How does a binder get a grip on a surface where exposed tryptophans, valines and a leucine lie among charged side chains and open backbone groups? It has to cover the greasy parts without stranding the polar ones away from water. That is the problem posed by a site built from the strands, loops and helices of an ArsR family transcriptional regulator from a Candidatus Bathyarchaeota archaeon.

The target sequence is: MREYLLLIMSSITDDEVRWRILEILAEESRKKPSVWGVHRSTIQESLGIPEKNMDYNMVYLAQNGLVKLVQVQSSVWLWAKLTLLGMDVLENRSFYEERFPFVKAALLKERKNK

We start from a 93-residue minibinder: SAADRRLTPAEEKVFFRVFEVFFSSSPATRRRMIRAARRLLASSPLSEETIREIEAAVAAEGEEGEEGEEDEDAQVQKFANLLYEDVMQNRAQ

The predicted pose of the binder on its target:
């Protein structure tokens, strides 16, 4: 049934969540280029994973300078956008696979799908 | 205890709608929106009507902005803090 595919996605790794967040931010920015960033609820809806899992990985991306957040408290962020570095990771990913393990994981997945 | 730090779905909806206007605005208009919001939110809680009131206040004021330059990230964060503080204070009442 189609539902079991959604359940399989719920076991997604941190590396996959991190890569998926970058993809979501890029996709949404192309749809609405005049908007500063992507609202938390849009990201959560697209990911379909527990909020704690999303927040943990969003903090990782922010601490590594790949995303910028609008935060009103430490655990309350409202918007996220790619930094220039975050965009470069998506566009020139092979340059970053040794620096960021989650990028290496994404490239391996892409090669398998060829 | 952190349960009440998050916005409710209704509060998020109003935040989202106000920020749609804010993001679609020029930097000068954004400065005006921040100034208008400080005045309006001091006397009334954040609501969907707040959007219309901010837009009306911006139109009435013309092209004057606040002194100094602020980058986009700083404007966005400043506006978010202003609205969030209003929501939290209204809950406390």
């Amino acid at each position: 049934m189609r539902e079991y595919l959604l359940l399989i996605m719920s076991s997604i790794t941190d590396d996959e969540v991190r890569w998926r967040i970058l993809e979501i931010l890029a996709e949404e920015s192309r749809k609405k280029p005049s908007v500063w960033g992507v609202h938390r609820s849009t990201i959560q809806e697209s990911l379909g994973i527990p909020e704690k899992n999303m927040d943990y990985n969003m903090v990782y991306l922010a601490q590594n300078g790949l995303v910028k957040l609008v935060q009103v408290q430490s655990s309350v962020w409202l918007w996220a956008k790619l930094t220039l570095l975050g965009m470069d990771v998506l566009e020139n990913r092979s340059f970053y696979e040794e620096r960021f393990p989650f990028v290496k994981a994404a490239l391996l997945k892409e090669r398998k799908n060829k | 205890s952190a349960a009440d730090r998050r916005l409710t779905p209704a509060e998020e909806k109003v935040f989202f709608r106000v920020f749609e206007v804010f993001f679609s605005s020029s930097p000068a208009t954004r400065r005006r929106m921040i100034r208008a919001a400080r005045r309006l939110l001091a006397s009334s809680p954040l609501s969907e009507e707040t959007i219309r009131e901010i837009e009306a206040a911006v139109a009435a004021e013309g092209e004057e902005g606040e002194e100094g330059e602020e980058d986009e990230d700083a404007q966005v964060q400043k506006f978010a803090n202003l609205l969030y503080e209003d929501v939290m204070q209204n809950r406390a009442q």

All structures and binding outcomes here come from computation, and none has been measured. Target residues are always marked as such, and all others belong to the binder. At the outset, helix 1 presents F15, F16, F19 and F23 to the region around target W79, helix 4 runs from target W36 to target Q73, and R6 reaches target E51 and D55 from a loop. Each variant is made from the best design so far, which we call the parent sequence.

Engagement of the target by the R5E+F16V+N81Q variant is predicted to intensify. Where R5 only grazes target Q73 and V76, E5 hydrogen bonds to target S75. The smaller V16 still rests on target H39, which E12 now touches too, and the longer amide of Q81 settles against target V72. Any of these changes could supply the gain, and all three mutations enter the parent sequence.

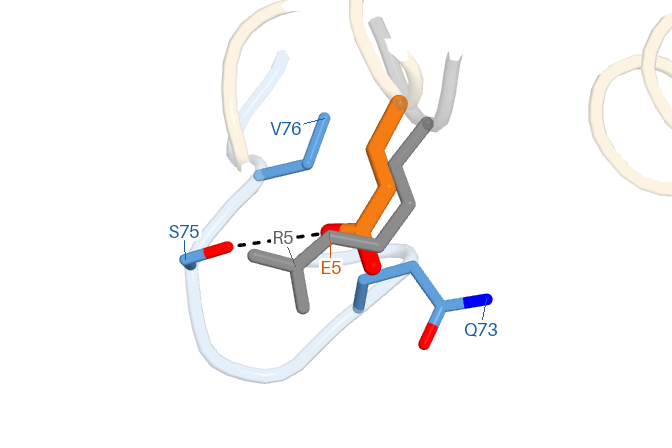
R5E beside target Q73, S75 and V76, with the old side chain in gray, the new one in orange and target residues in blue. Dashes in these pictures mark polar contacts in a single prediction; only those that persist from model to model count as bonds in the text.

Under the L7S+F19R variant, interaction with the target is expected to be strongly disfavoured. In the parent sequence, L7 lies against target L78 and F19 against target W79, whereas the variant finds no reliable placement. Serine offers little nonpolar surface and arginine is costly to bury, so either could plausibly spoil a hydrophobic contact. Neither is kept.

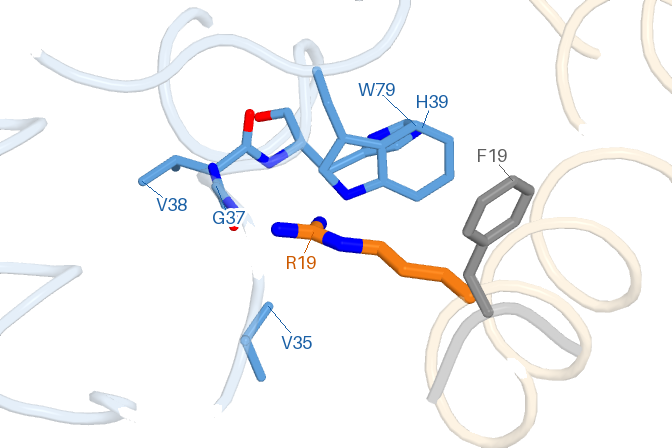
F19R, laid onto the parent pose, with target V35, G37, V38, H39 and W79.

The A2F+F23Y+V76T mutant is predicted to bind far less avidly than the parent sequence. Before mutation, F23 nestles among target V35, W36 and W79, V76 meets target W36 and V70, and A2 merely brushes target S75. Tyrosine and threonine each bring a hydroxyl to that nonpolar cluster, perhaps without a partner to replace water. With no dependable bound structure this remains an inference, and the parent sequence stands.

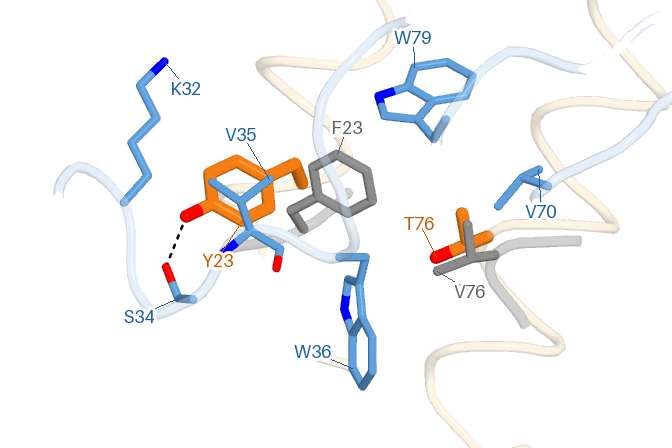
F23Y and V76T with target K32, S34, V35, W36, V70 and W79.

With F15V+F19M in place, the target is modelled as better engaged than by the parent sequence. On helix 1, V15 keeps the contact with target W79 but gives up target L78, while M19 takes over from phenylalanine against the same tryptophan. The contacts alone do not explain the gain, although smaller or more flexible side chains may fit more easily around the indole ring. Both mutations are carried forward.

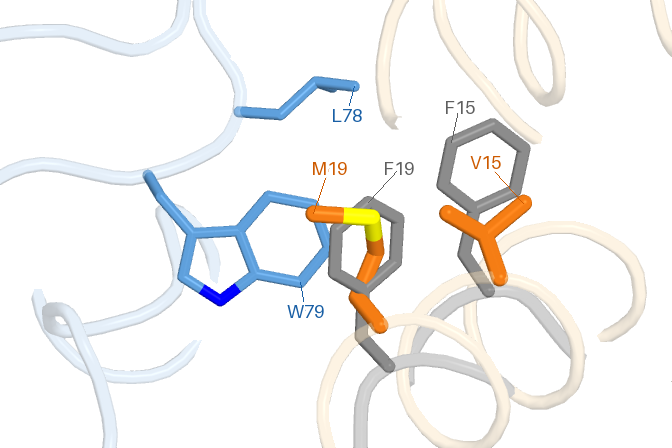
F15V and F19M with target L78 and W79.

Computed engagement by the R6A+V15I+M19I+Y84E variant wanes sharply, and we discard it. Alanine cannot replace the salt bridge from R6 to target E51, and glutamate puts a charge where the Y84 ring covers target V72 and Q73. The isoleucines also reshape the surface offered to target W79. The variant's binding mode is uncertain, and we cannot divide the blame.

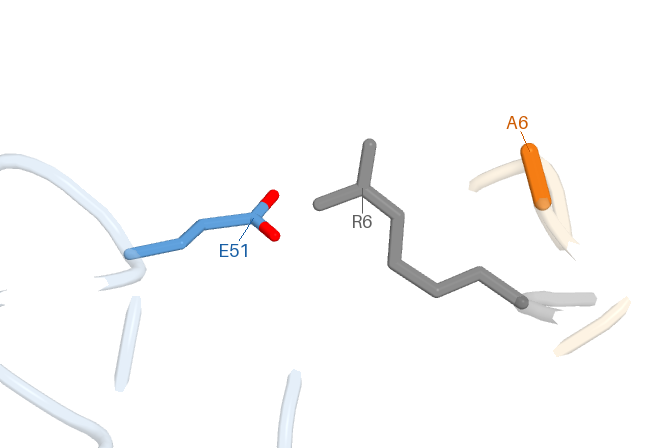
R6A, superimposed on the parent pose, with target E51.

Under R6E+Y84M, the predicted interaction is heavily disfavoured, so the parent sequence stays. R6 sits near both target R40 and target E51. Reversing its charge might relieve repulsion from the first, but would turn attraction to the second into repulsion. Methionine, though nonpolar, lacks the flat ring that Y84 lays on target V72 and Q73. No trustworthy complex emerges to test either idea.

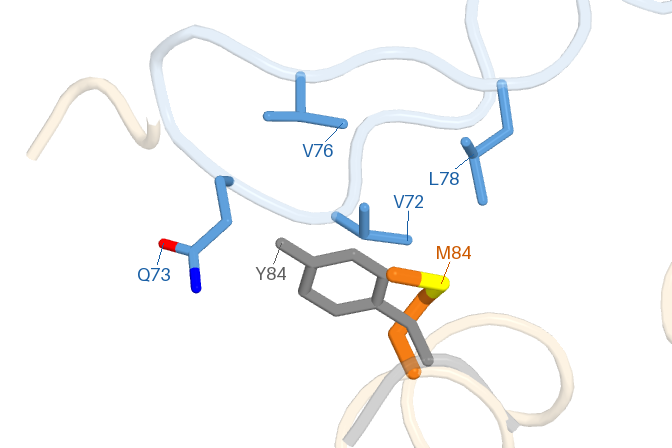
Y84M, laid onto the parent pose, with target V72, Q73, V76 and L78.

The K13E+F23Q+I34E+V76I mutant is expected to bind much less avidly than the parent sequence and is dropped. Its position on the target is unresolved, but glutamine seems a poor substitute for the F23 ring between target W36 and W79, and isoleucine adds bulk where V76 meets target W36. Neither K13 nor I34 has a lasting target contact, although a charge at position 34 could disturb the packing of helix 2.

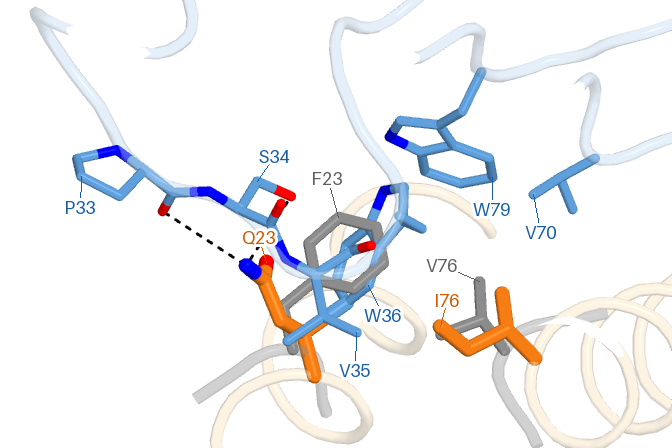
F23Q and V76I with target P33, S34, V35, W36, V70 and W79.

With E5R+D73L+Q77H+Y84F in place, modelled engagement is far worse, and the mutations are rejected. In the parent sequence, D73 hydrogen bonds to target W36 and forms a salt bridge with target K81, and a leucine side chain can do neither. The hydrogen bonds from E5 to target S75 and from Q77 to the backbone of target Q71 are also at risk, while position 84 loses its hydroxyl. Lost polar pairing may be why no clear binding mode appears.

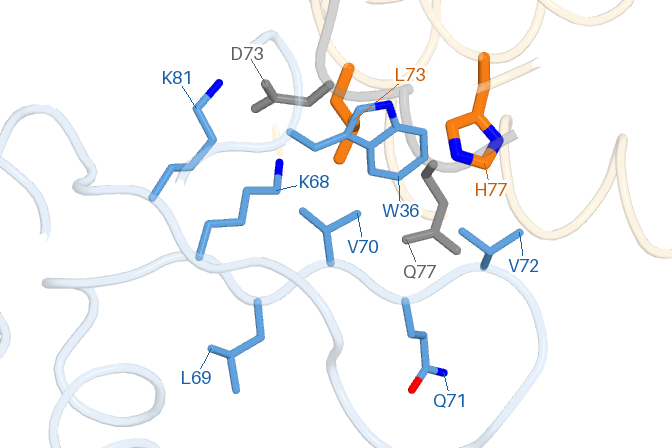
D73L and Q77H with target W36, K68, L69, V70, Q71, V72 and K81.

Engagement by the E12D+F23L+D73S+V76E variant is predicted to fall steeply. F23, D73 and V76 all touch target W36, so this one tryptophan stands to lose an aromatic neighbour and a carboxylate partner while a nearby valine becomes charged. Aspartate may also be too short to keep the hydrogen bond from E12 to target H39. The variant cannot be placed with confidence and goes no further.

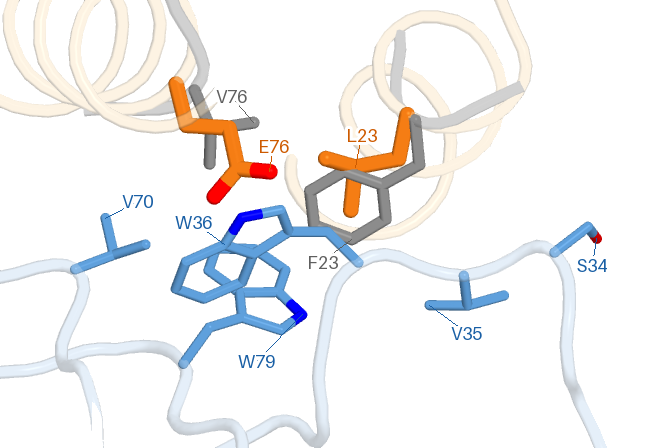
F23L and V76E, superimposed on the parent pose, with target S34, V35, W36, V70 and W79.

Under A10E+V21I+K78R+D86N, interaction with the target is expected to be favoured. Positions 10 and 21 lie on helix 1, positions 78 and 86 on helix 4, and none touches the target consistently before or after mutation. Direct contacts therefore offer no explanation, though an effect on the binder's own fold is possible. All four mutations join the parent sequence.

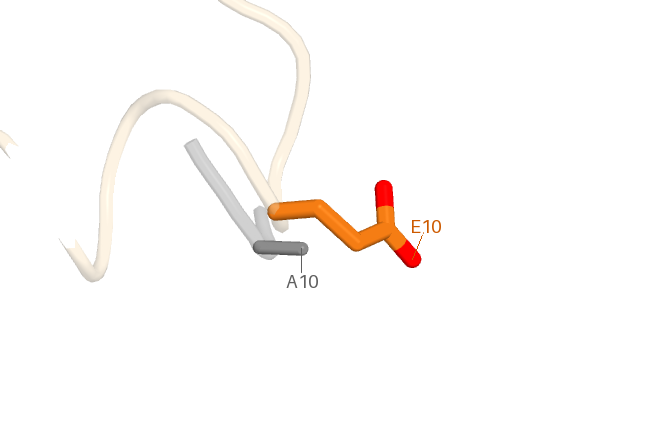
A10E, with no target residue near enough to be drawn.

The A2K+R6E+F23N+Q77E mutant should, by prediction, bind far less avidly than the parent sequence, which we retain. A2 has no stable contact to lose, but R6E sets an acid where target E51 had a positive partner, and F23N exchanges a broad ring for a small amide. Q77E removes the side chain's hydrogen bond donor, which may be what the backbone of target Q71 needs. The new contacts cannot be reliably assigned.

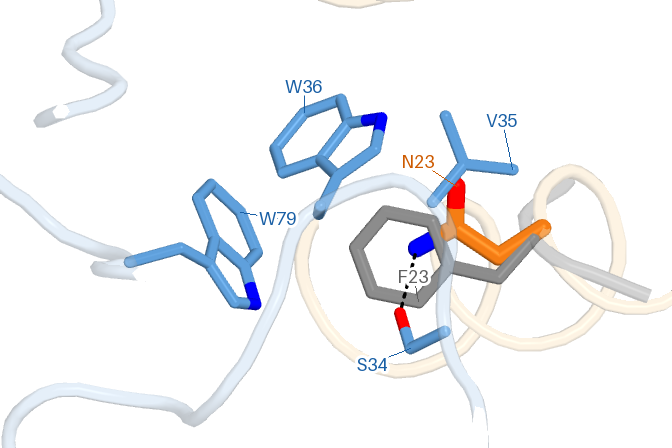
F23N with target S34, V35, W36 and W79.

With E12K+E72D+A80V+Q81K in place, computed engagement is much poorer, and nothing is kept. The lysines replace two hydrogen bonding residues: E12, paired with target H39, and Q81, now paired with the backbone of target V72. E72D shortens a side chain that leans on target W36, and A80V may crowd target V70 and V72, which alanine just reaches. Without a well-defined complex, each remains a suspect.

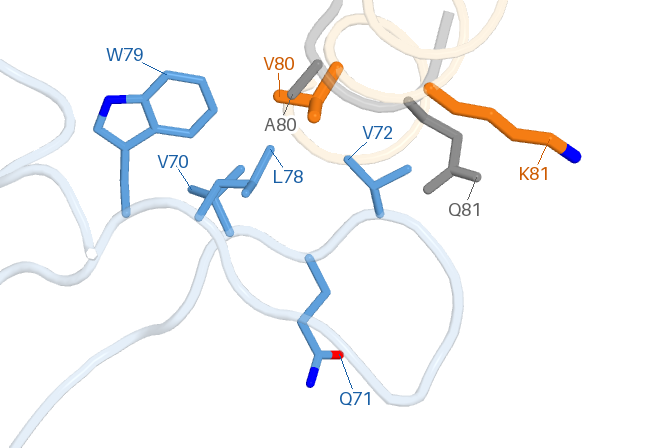
A80V and Q81K with target V70, Q71, V72, L78 and W79.

Predicted engagement by the V16I+A80K variant weakens greatly, leaving the parent sequence unchanged. V16 by now contacts target H39 and W79, and isoleucine adds only one carbon there. Lysine is the more drastic change, bringing a long, charged chain beside the nonpolar target V70 and V72. It seems the likelier cause, but neither mutation is tested alone, and the bound arrangement is uncertain.

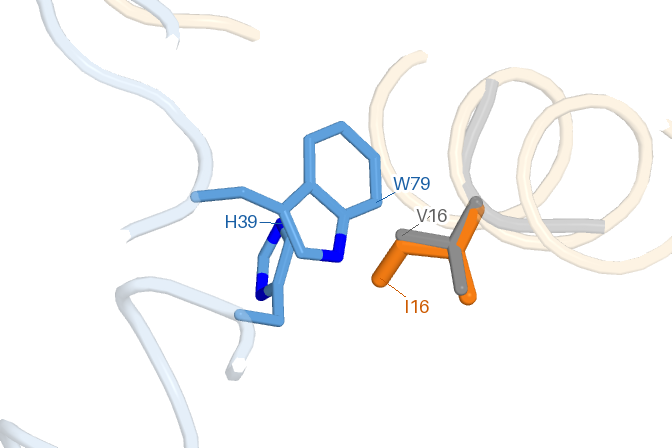
V16I, laid onto the parent pose, with target H39 and W79.

Under R6K+V15L+E72I+V76S, the modelled interaction is strongly disfavoured, and the variant is set aside. K6 preserves the salt bridge to target E51, but L15 shifts from target W79 to target L78, and positions 72 and 76 both let go of target W36. Q81 also loses its hydrogen bond to the backbone of target V72. D73 gains a salt bridge to target K68 and Q77 leans on target Q71, apparently too little to make up for thinner coverage of the tryptophans.

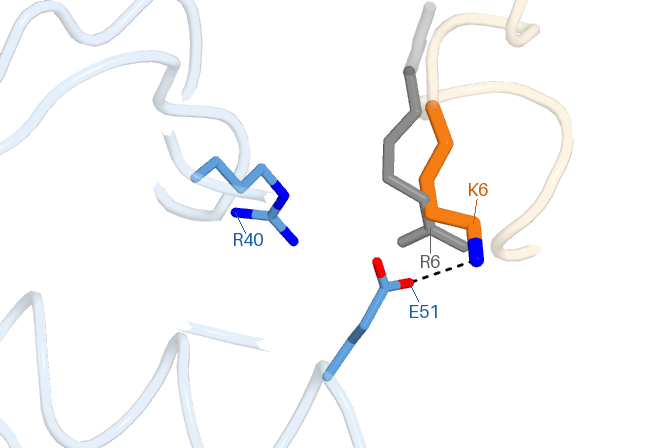
R6K with target R40 and E51.

The R6Q+L7F+F23S mutant is computed to bind much less avidly than the parent sequence and is not adopted. Q6 lies against target R40 without a salt bridge to target E51, while F7 still meets target L78. S23 touches target W36 but no longer target V35 or W79. The losses spread, as V16 leaves target W79 and D73 loses its hold on target W36. New contacts, including salt bridges from E20 to target K32 and from D73 to target K68, do not seem to compensate.

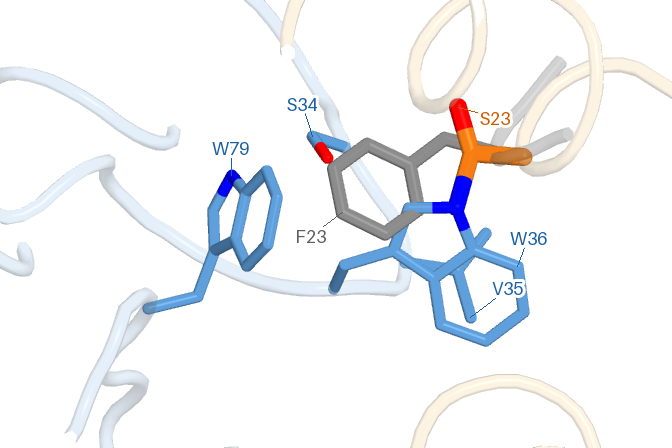
F23S with target S34, V35, W36 and W79.

With M19W+F23A+A80G in place, predicted engagement is far worse than for the parent sequence. W19 spans target W36, V70 and W79, and A23 makes a hydrogen bond to target W36 through their backbones. Yet position 23 relinquishes target V35 and W79, V16 loses target W79, and glycine may loosen helix 4. In this combination, a large ring one turn away does not appear to stand in for F23, and the mutations are not kept.

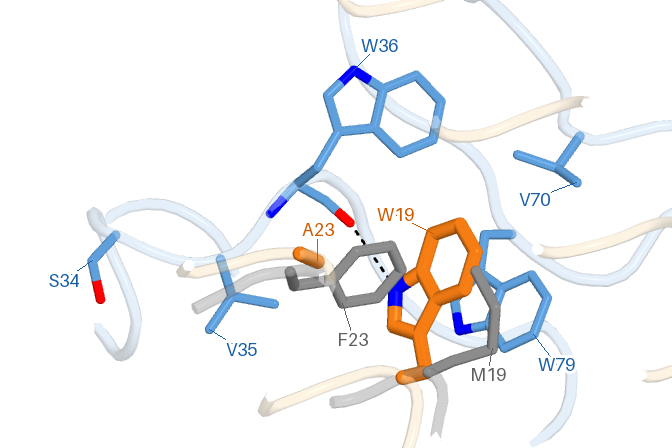
F23A and M19W with target S34, V35, W36, V70 and W79.

The best design overall carries R5E+A10E+F15V+F16V+F19M+V21I+K78R+N81Q+D86N. It is predicted to bind far better than the starting design, and its interface is modelled with confidence.

Its sequence is: SAADERLTPEEEKVVVRVMEIFFSSSPATRRRMIRAARRLLASSPLSEETIREIEAAVAAEGEEGEEGEEDEDAQVQRFAQLLYENVMQNRAQ

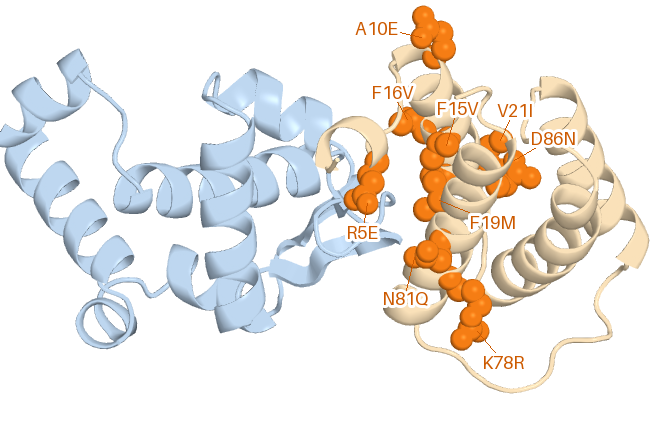
The whole final complex, with the target in pale blue, the binder in pale orange and side chains that differ from the start as orange spheres.

What, then, does this target want? Since every variant combines mutations, the preferences of single positions are inferred. The predictions favour close nonpolar coverage of target W36 and W79, with phenylalanine at 23, valines at 15, 16 and 76, and a flexible methionine at 19. E72 also leans on target W36, while L7 and the aromatic Y84 extend the covered surface to target L78 and V72. Alanine suits position 80.

Around this core, the predictions favour matched polar partners: arginine at 6 for target E51, aspartate at 73 for target W36 and K81, glutamates at 5 and 12 for target S75 and H39, and glutamines at 77 and 81 for the backbone of target Q71 and V72. They disfavour variants that replace F23, R6, V76 or Y84, even conservatively, as well as those that remove the D73 carboxylate or bring charge to positions 19, 76 or 80. In these models, extra salt bridges at the rim are a poor trade for contact with the two tryptophans.